# Refining a nanobody against an archaeal PIN domain

The nanobody covers a mostly helical surface of its target, a PIN domain-containing protein from Archaea. Aromatic and aliphatic side chains lie there among acidic ones. Every structure and outcome below reflects a computer's prediction of the interface, not a laboratory measurement.

Target sequence: MIEFVLDSYAIIEFLKGNKKFEKYFDEGKSVTTKLQMAEVYFNVLRDFGELMAEYDYDSLIGFEHPLSDETIKGAMRKRLELKQKGKDISYADAIGYQLSLDLKAKFITGDNEFRDLENVIFIK

Starting nanobody: QVQLVESGGGSVQAGGSLRLSCAASGRTDDLSAMAWFRQAPGKERENVAVIRVEGGMTYYAESVKGRFTISRDNAKNTVYLQMNSLKPEDTAVYYCAASSPSYFRPGNTQRFNYWGQGTQVTVSS

A model of the two together, with the target as the first chain:
Amino acid sequence: MIEFVLDSYAIIEFLKGNKKFEKYFDEGKSVTTKLQMAEVYFNVLRDFGELMAEYDYDSLIGFEHPLSDETIKGAMRKRLELKQKGKDISYADAIGYQLSLDLKAKFITGDNEFRDLENVIFIK
Amino acid sequence: QVQLVESGGGSVQAGGSLRLSCAASGRTDDLSAMAWFRQAPGKERENVAVIRVEGGMTYYAESVKGRFTISRDNAKNTVYLQMNSLKPEDTAVYYCAASSPSYFRPGNTQRFNYWGQGTQVTVSS
């Protein structure tokens, strides 16, 4: 049963060695999306070079969850709704958050924009 | 529970070649990756090459691509680093490292929880 959806911040902090995130990294319980994986690849490439970007991306393949059209469309409706309330969240975060709602899993994030939203575990 | 023993280090003239070996022993059936790192005097330890145990995918630092090759004998849990076209900048202590299934441990070097003692490689101009 999927318990957690990981945003890219959570993944990057875990890869950097932040032990606060260790319990949320379990292939049987935790997922992310290709959009978070793309953000992780970019960040690791920029900060640590191609060897580590390739290695870290390949380590995340087992966490990837496919995206349905319904999740994507729901994420964009949710993003618009939150923008009208003054919150500015990325496409990737909106999709990850909506996936967490669809799976009845918690969204693991360090982004303050999500701190007061339902279904979120905020970690910084 | 895993011991790593490097061999094959030494001195060589620039342009030469060396082949490093690293034998893993102990509880090796859970290893997920093996790697070579190096540390030159006064510098940080850096990742040189990584090989995944399953599938055999390889990864290289930009500074060694095309010159170094990592390989593994799956039956013996032994990893090799073939180093060709050596440069004085390759002078360093080379370390073998390995990761268990919990390779999501902290940090780039800390993702590898087993380490050898190191072997010196010296490349003279």
């Amino acid at each position: 049963m999927i318990e957690f959806v990981l945003d890219s911040y959570a993944i990057i902090e875990f890869l950097k060695g932040n032990k606060k995130f260790e319990k949320y990294f379990d292939e049987g319980k935790s997922v992310t999306t290709k959009l978070q994986m793309a953000e992780v690849y970019f960040n690791v490439l920029r900060d640590f070079g191609e060897l580590m970007a390739e290695y870290d991306y390949d380590s995340l393949i087992g966490f990837e969850h496919p995206l349905s059209d319904e999740t994507i469309k729901g994420a964009m409706r949710k993003r618009l709704e939150l923008k009208q309330k003054g919150k500015d969240i990325s496409y990737a975060d909106a999709i990850g958050y909506q996936l967490s709602l669809d799976l009845k899993a918690k969204f693991i994030t360090g982004d303050n924009e999500f701190r007061d939203l339902e279904n979120v575990i905020f970690i910084k | 529970q895993v011991q790593l023993v490097e061999s094959g280090g030494g001195s060589v003239q620039a342009g030469g070649s060396l082949r490093l070996s690293c034998a893993a022993s102990g509880r090796t059936d859970d290893l997920s990756a093996m790697a070579w790192f190096r540390q030159a005097p006064g510098k940080e330890r850096e990742n040189v090459a990584v090989i995944r145990v399953e599938g055999g995918m390889t990864y290289y630092a930009e500074s060694v691509k095309g010159r170094f090759t990592i390989s593994r004998d799956n039956a013996k849990n032994t990893v090799y680093l073939q180093m060709n076209s050596l440069k004085p900048e390759d002078t360093a202590v080379y370390y073998c490292a390995a990761s268990s299934p919990s390779y999501f441990r902290p940090g780039n070097t800390q993702r590898f929880n087993y380490w050898g003692q190191g072997t010196q490689v010296t490349v003279s101009s």

Numbering runs sequentially along each chain, not by an antibody scheme. Residues belong to the nanobody unless marked as the target's. Each variant is made from, and compared with, the current lead, meaning the best design so far.

## 1. Y59V

Y59, in CDR2, lies against target L51, E54, Y55 and D58, and hydrogen-bonds to that aspartate. With Y59V, the modelled complex seems far more loosely bound, and the start remains the lead. No reliable pose emerges. Valine probably falls short because it has neither the ring's breadth nor its hydroxyl.

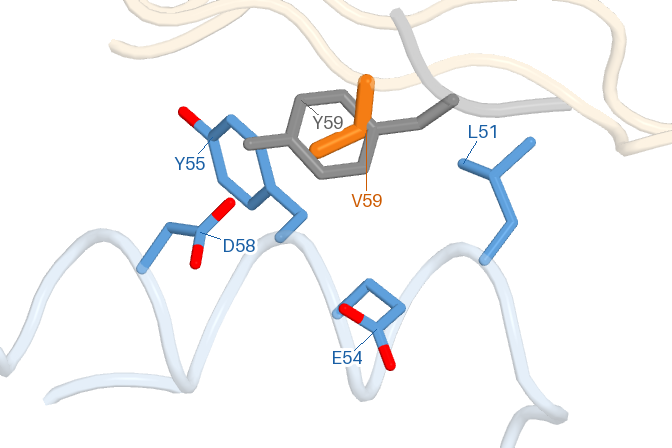
Y59V beside target L51, E54, Y55 and D58, with the old side chain gray, the new one orange and target residues blue. Dashes in these pictures mark polar contacts in a single prediction; only those that persist from model to model count as bonds in the text.

## 2. R111I

R111, in CDR3, rests on target L15, hydrogen-bonds to its backbone and forms a salt bridge with target D56. For the R111I variant, predicted affinity declines sharply, and the swap is dropped. Its placement is uncertain. Isoleucine is hydrophobic but lacks arginine's reach, charge and hydrogen-bond donors, any of which may matter.

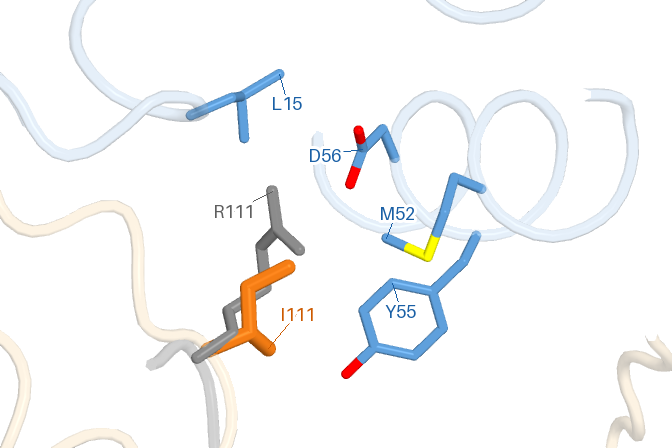
R111I laid onto the earlier pose, near target L15, M52, Y55 and D56.

## 3. F112K

F112, in CDR3, has no lasting contact with the target. The F112K variant's predicted grip is tighter than before, and it becomes the current lead. Lysine makes no lasting contact either, but the pose shifts. The effect may be indirect, through loop shape or added positive charge near an acidic surface.

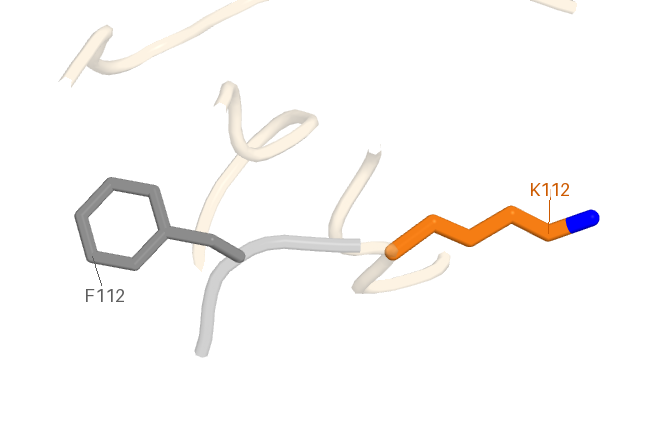
F112K with the old binder laid onto the new pose, and no target residue close enough to draw.

## 4. F104I

F104, in CDR3, began against target F14 and L15 and now leans on target S59. Modelling F104I suggests that it hurts binding badly, so phenylalanine stays. The variant finds no dependable pose. A smaller, branched side chain may be unable to fill the space that the flat ring occupies.

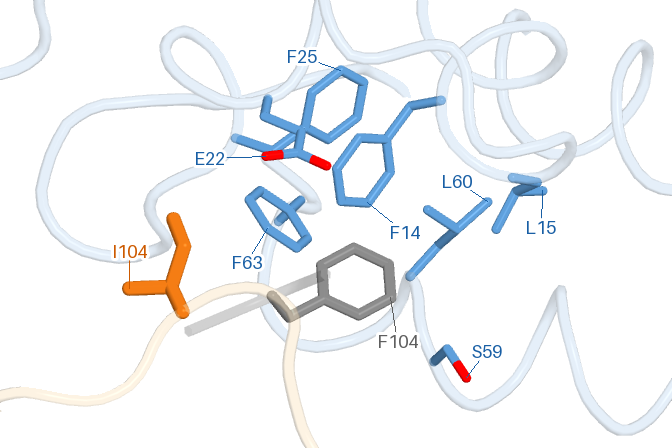
F104I laid onto the earlier pose, among target F14, L15, E22, F25, S59, L60 and F63.

## 5. Y59E

Y59 still spans target L51, E54, Y55 and D58, keeping its hydrogen bond. With Y59E, the complex is predicted to be much more loosely bound, and the swap is discarded. The pose is unresolved. Like valine, glutamate gives up the ring, and its charge would probably also repel target E54 and D58.

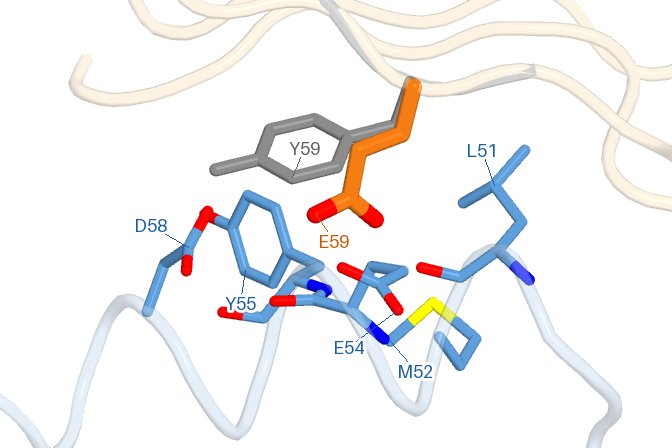
Y59E laid onto the earlier pose, beside target L51, M52, E54, Y55 and D58.

## 6. Y103Q

Y103, in CDR3, sits against target L15. For the Y103Q variant, computed affinity declines, leaving the current lead unchanged. Glutamine is more flexible and less hydrophobic than tyrosine, but without a trustworthy pose the cause remains open.

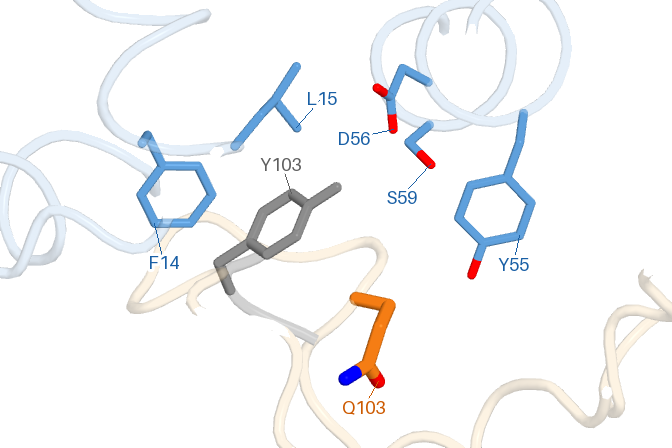
Y103Q laid onto the earlier pose, near target F14, L15, Y55, D56 and S59.

## 7. A33L

A33, in CDR1, meets the ring of target Y55. The A33L variant's expected grip is far looser than before, so alanine is kept. No convincing arrangement appears. Leucine likely crowds a spot where a methyl group already reaches the target.

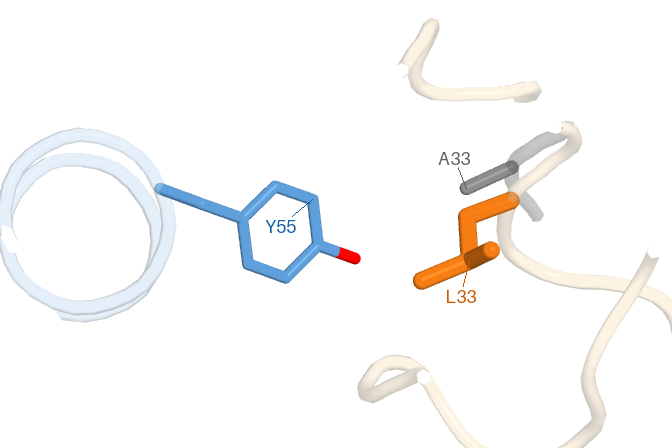
A33L next to target Y55.

## 8. Y103D

This swap replaces Y103, which touches target L15, with a short acidic residue. In the prediction, Y103D neither helps nor hurts binding appreciably, and it is not adopted. Aspartate makes no steady contact, while R105 gains one with target M52, perhaps compensating. The ring therefore seems dispensable, and the contacts do not explain why glutamine fares worse.

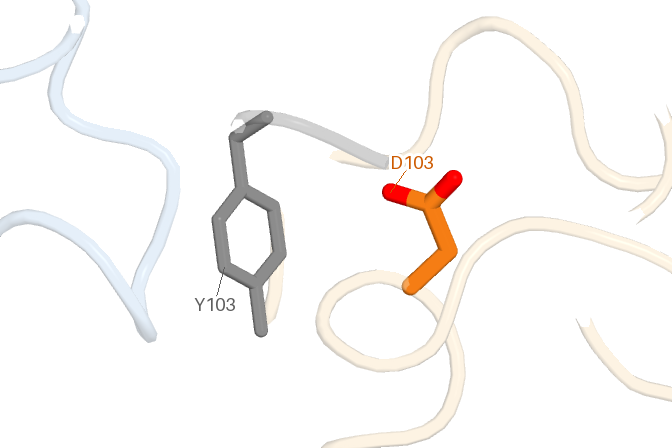
Y103D with the old binder laid onto the new pose, and no target residue close enough to draw.

## 9. Y59V

Valine is now tried in the lead carrying F112K, where Y59 contacts target L51, E54, Y55 and D58. With Y59V, the modelled complex again seems far more loosely bound, and tyrosine stays. Once more no pose is credible, suggesting that the need for this side chain survives the earlier shift.

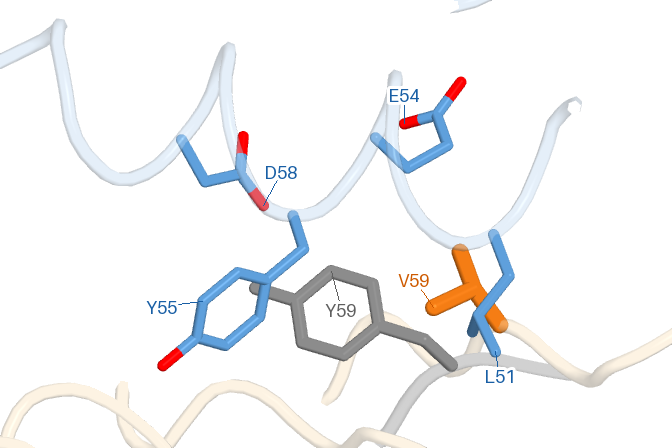
Y59V beside target L51, E54, Y55 and D58.

## 10. R111Y

In the current lead, R111 only grazes target L15. For the R111Y variant, predicted affinity falls steeply, and arginine is retained. The nanobody cannot be placed with confidence. So faint a contact does not explain the loss. Since isoleucine and tyrosine are both neutral, arginine's charge may matter, or it may support the loop's shape.

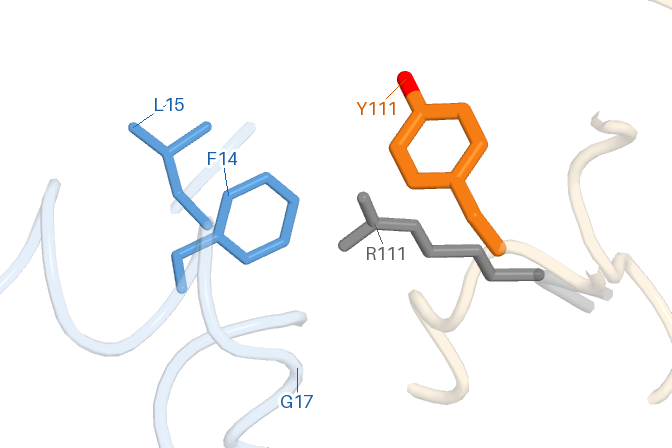
R111Y laid onto the earlier pose, near target F14, L15 and G17.

## 11. Y59R

Here arginine replaces the tyrosine that covers target L51, E54, Y55 and D58. The Y59R variant's computed grip is much looser than before, and it is set aside. No firm pose results, although a positive charge could in principle pair with the target's acids. Together with valine and glutamate, this suggests that the site needs tyrosine's shape and hydroxyl more than a charge.

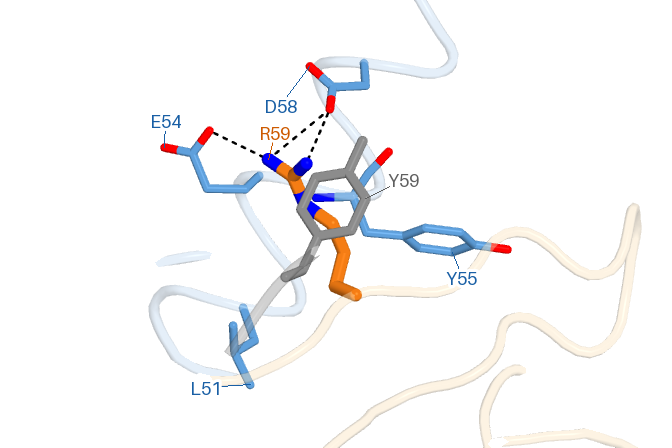
Y59R beside target L51, E54, Y55 and D58.

## 12. S102K

S102, in CDR3, makes no persistent contact with the target. S102K is predicted to help binding, and it joins F112K in the current lead. The longer lysine just brushes target E27. Attraction between opposite charges is a plausible reason, though the contact is too marginal to settle it.

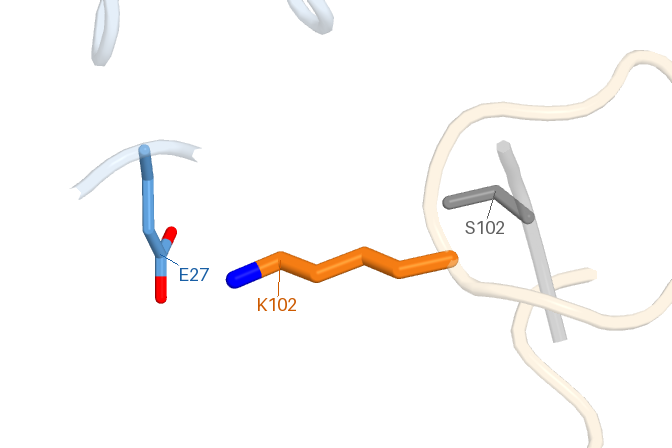
S102K near target E27.

## 13. S99Q

S99, near the start of CDR3, also lacks a steady target contact. With S99Q, the modelled complex seems far more loosely bound, so serine remains. The pose becomes uncertain. Lost contacts cannot account for this, but the larger glutamine may disturb the loop or crowd nearby target Y55.

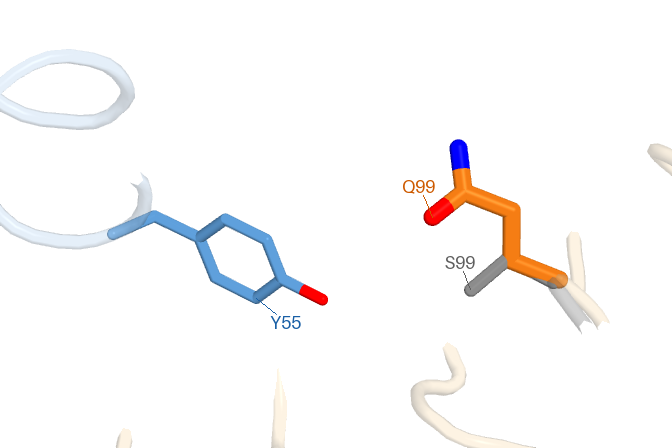
S99Q laid onto the earlier pose, near target Y55.

## 14. M57K

M57, in CDR2, makes only glancing contact with target D58. For the M57K variant, predicted affinity improves, and the swap is added to the current lead. K57 forms a salt bridge with target D58. Elsewhere, F104 gains contact with target L15 while Y103 leaves target F14. Lysine resembles methionine in length, so it probably supplies a complementary charge without crowding.

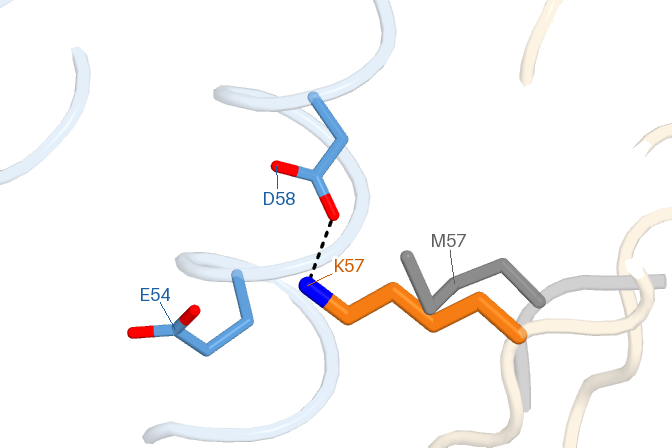
M57K beside target E54 and D58.

## 15. G107Y

G107, in CDR3, has no consistent contact with the target. The G107Y variant's predicted grip is looser than before, and glycine is kept. The new ring does reach target F48 and M52, so added hydrophobic contact is no guarantee of a gain. The loop may need glycine's flexibility or small size.

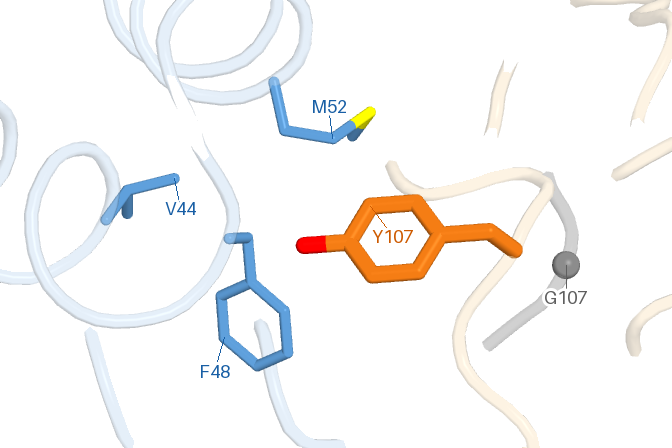
G107Y with the old binder laid onto the new pose, near target V44, F48 and M52.

## 16. N108G

N108, in CDR3, hydrogen-bonds to the backbone of target L15. Modelling indicates that N108G leaves binding about the same, so the current lead stands. Glycine loses that bond, and F104 loses its contacts with target L15, S59 and F63. Meanwhile, K102 forms a salt bridge with target E27, and Y103 settles against target F14 and F63. These gains and losses may roughly cancel.

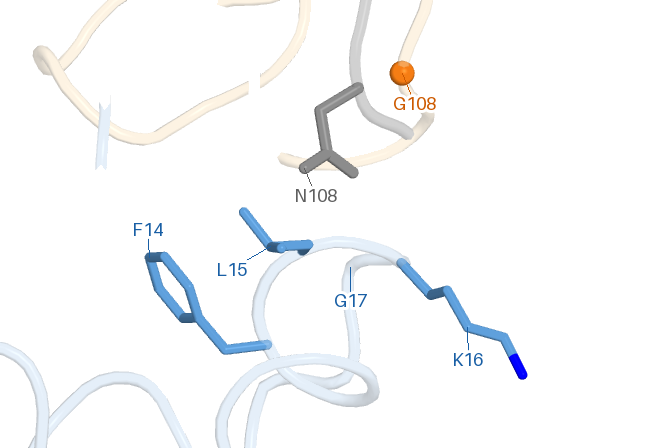
N108G near target F14, L15, K16 and G17.

## What this target wants from a binder

The best design carries M57K/S102K/F112K. It is predicted to bind far better than the start, with moderate confidence in the modelled interface.

Final nanobody: QVQLVESGGGSVQAGGSLRLSCAASGRTDDLSAMAWFRQAPGKERENVAVIRVEGGKTYYAESVKGRFTISRDNAKNTVYLQMNSLKPEDTAVYYCAASSPKYFRPGNTQRKNYWGQGTQVTVSS

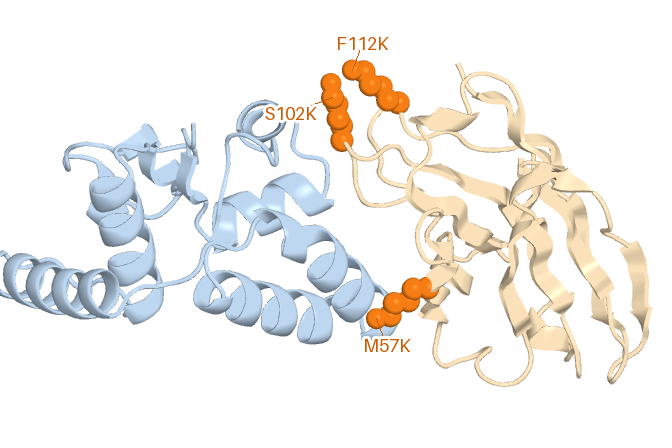
The final complex, with the target pale blue, the nanobody pale orange and the changed side chains as orange spheres.

The predictions favor a close fit around target Y55, which A33, V50, R52, Y59 and P106 all touch. Position 33 is best kept small. Position 59 prefers tyrosine, lying across target L51, E54 and Y55 and hydrogen-bonding to target D58. Position 104 prefers phenylalanine, which ends up against target F14, L15, S59 and F63.

Around this core, the models favor positive charge. K57 pairs with target D58, and the unchanged R105 pairs with target D56. Lysine also suits positions 102 and 112, and arginine position 111, although none of these holds a firm target contact in the final model. Positions 103 and 108 each tolerate a swap without a predicted gain.

The predictions argue against replacing the rings at 59 and 104, even with a seemingly complementary charge at 59. They also argue against neutralizing R111 or adding bulk at 33, 99 and 107.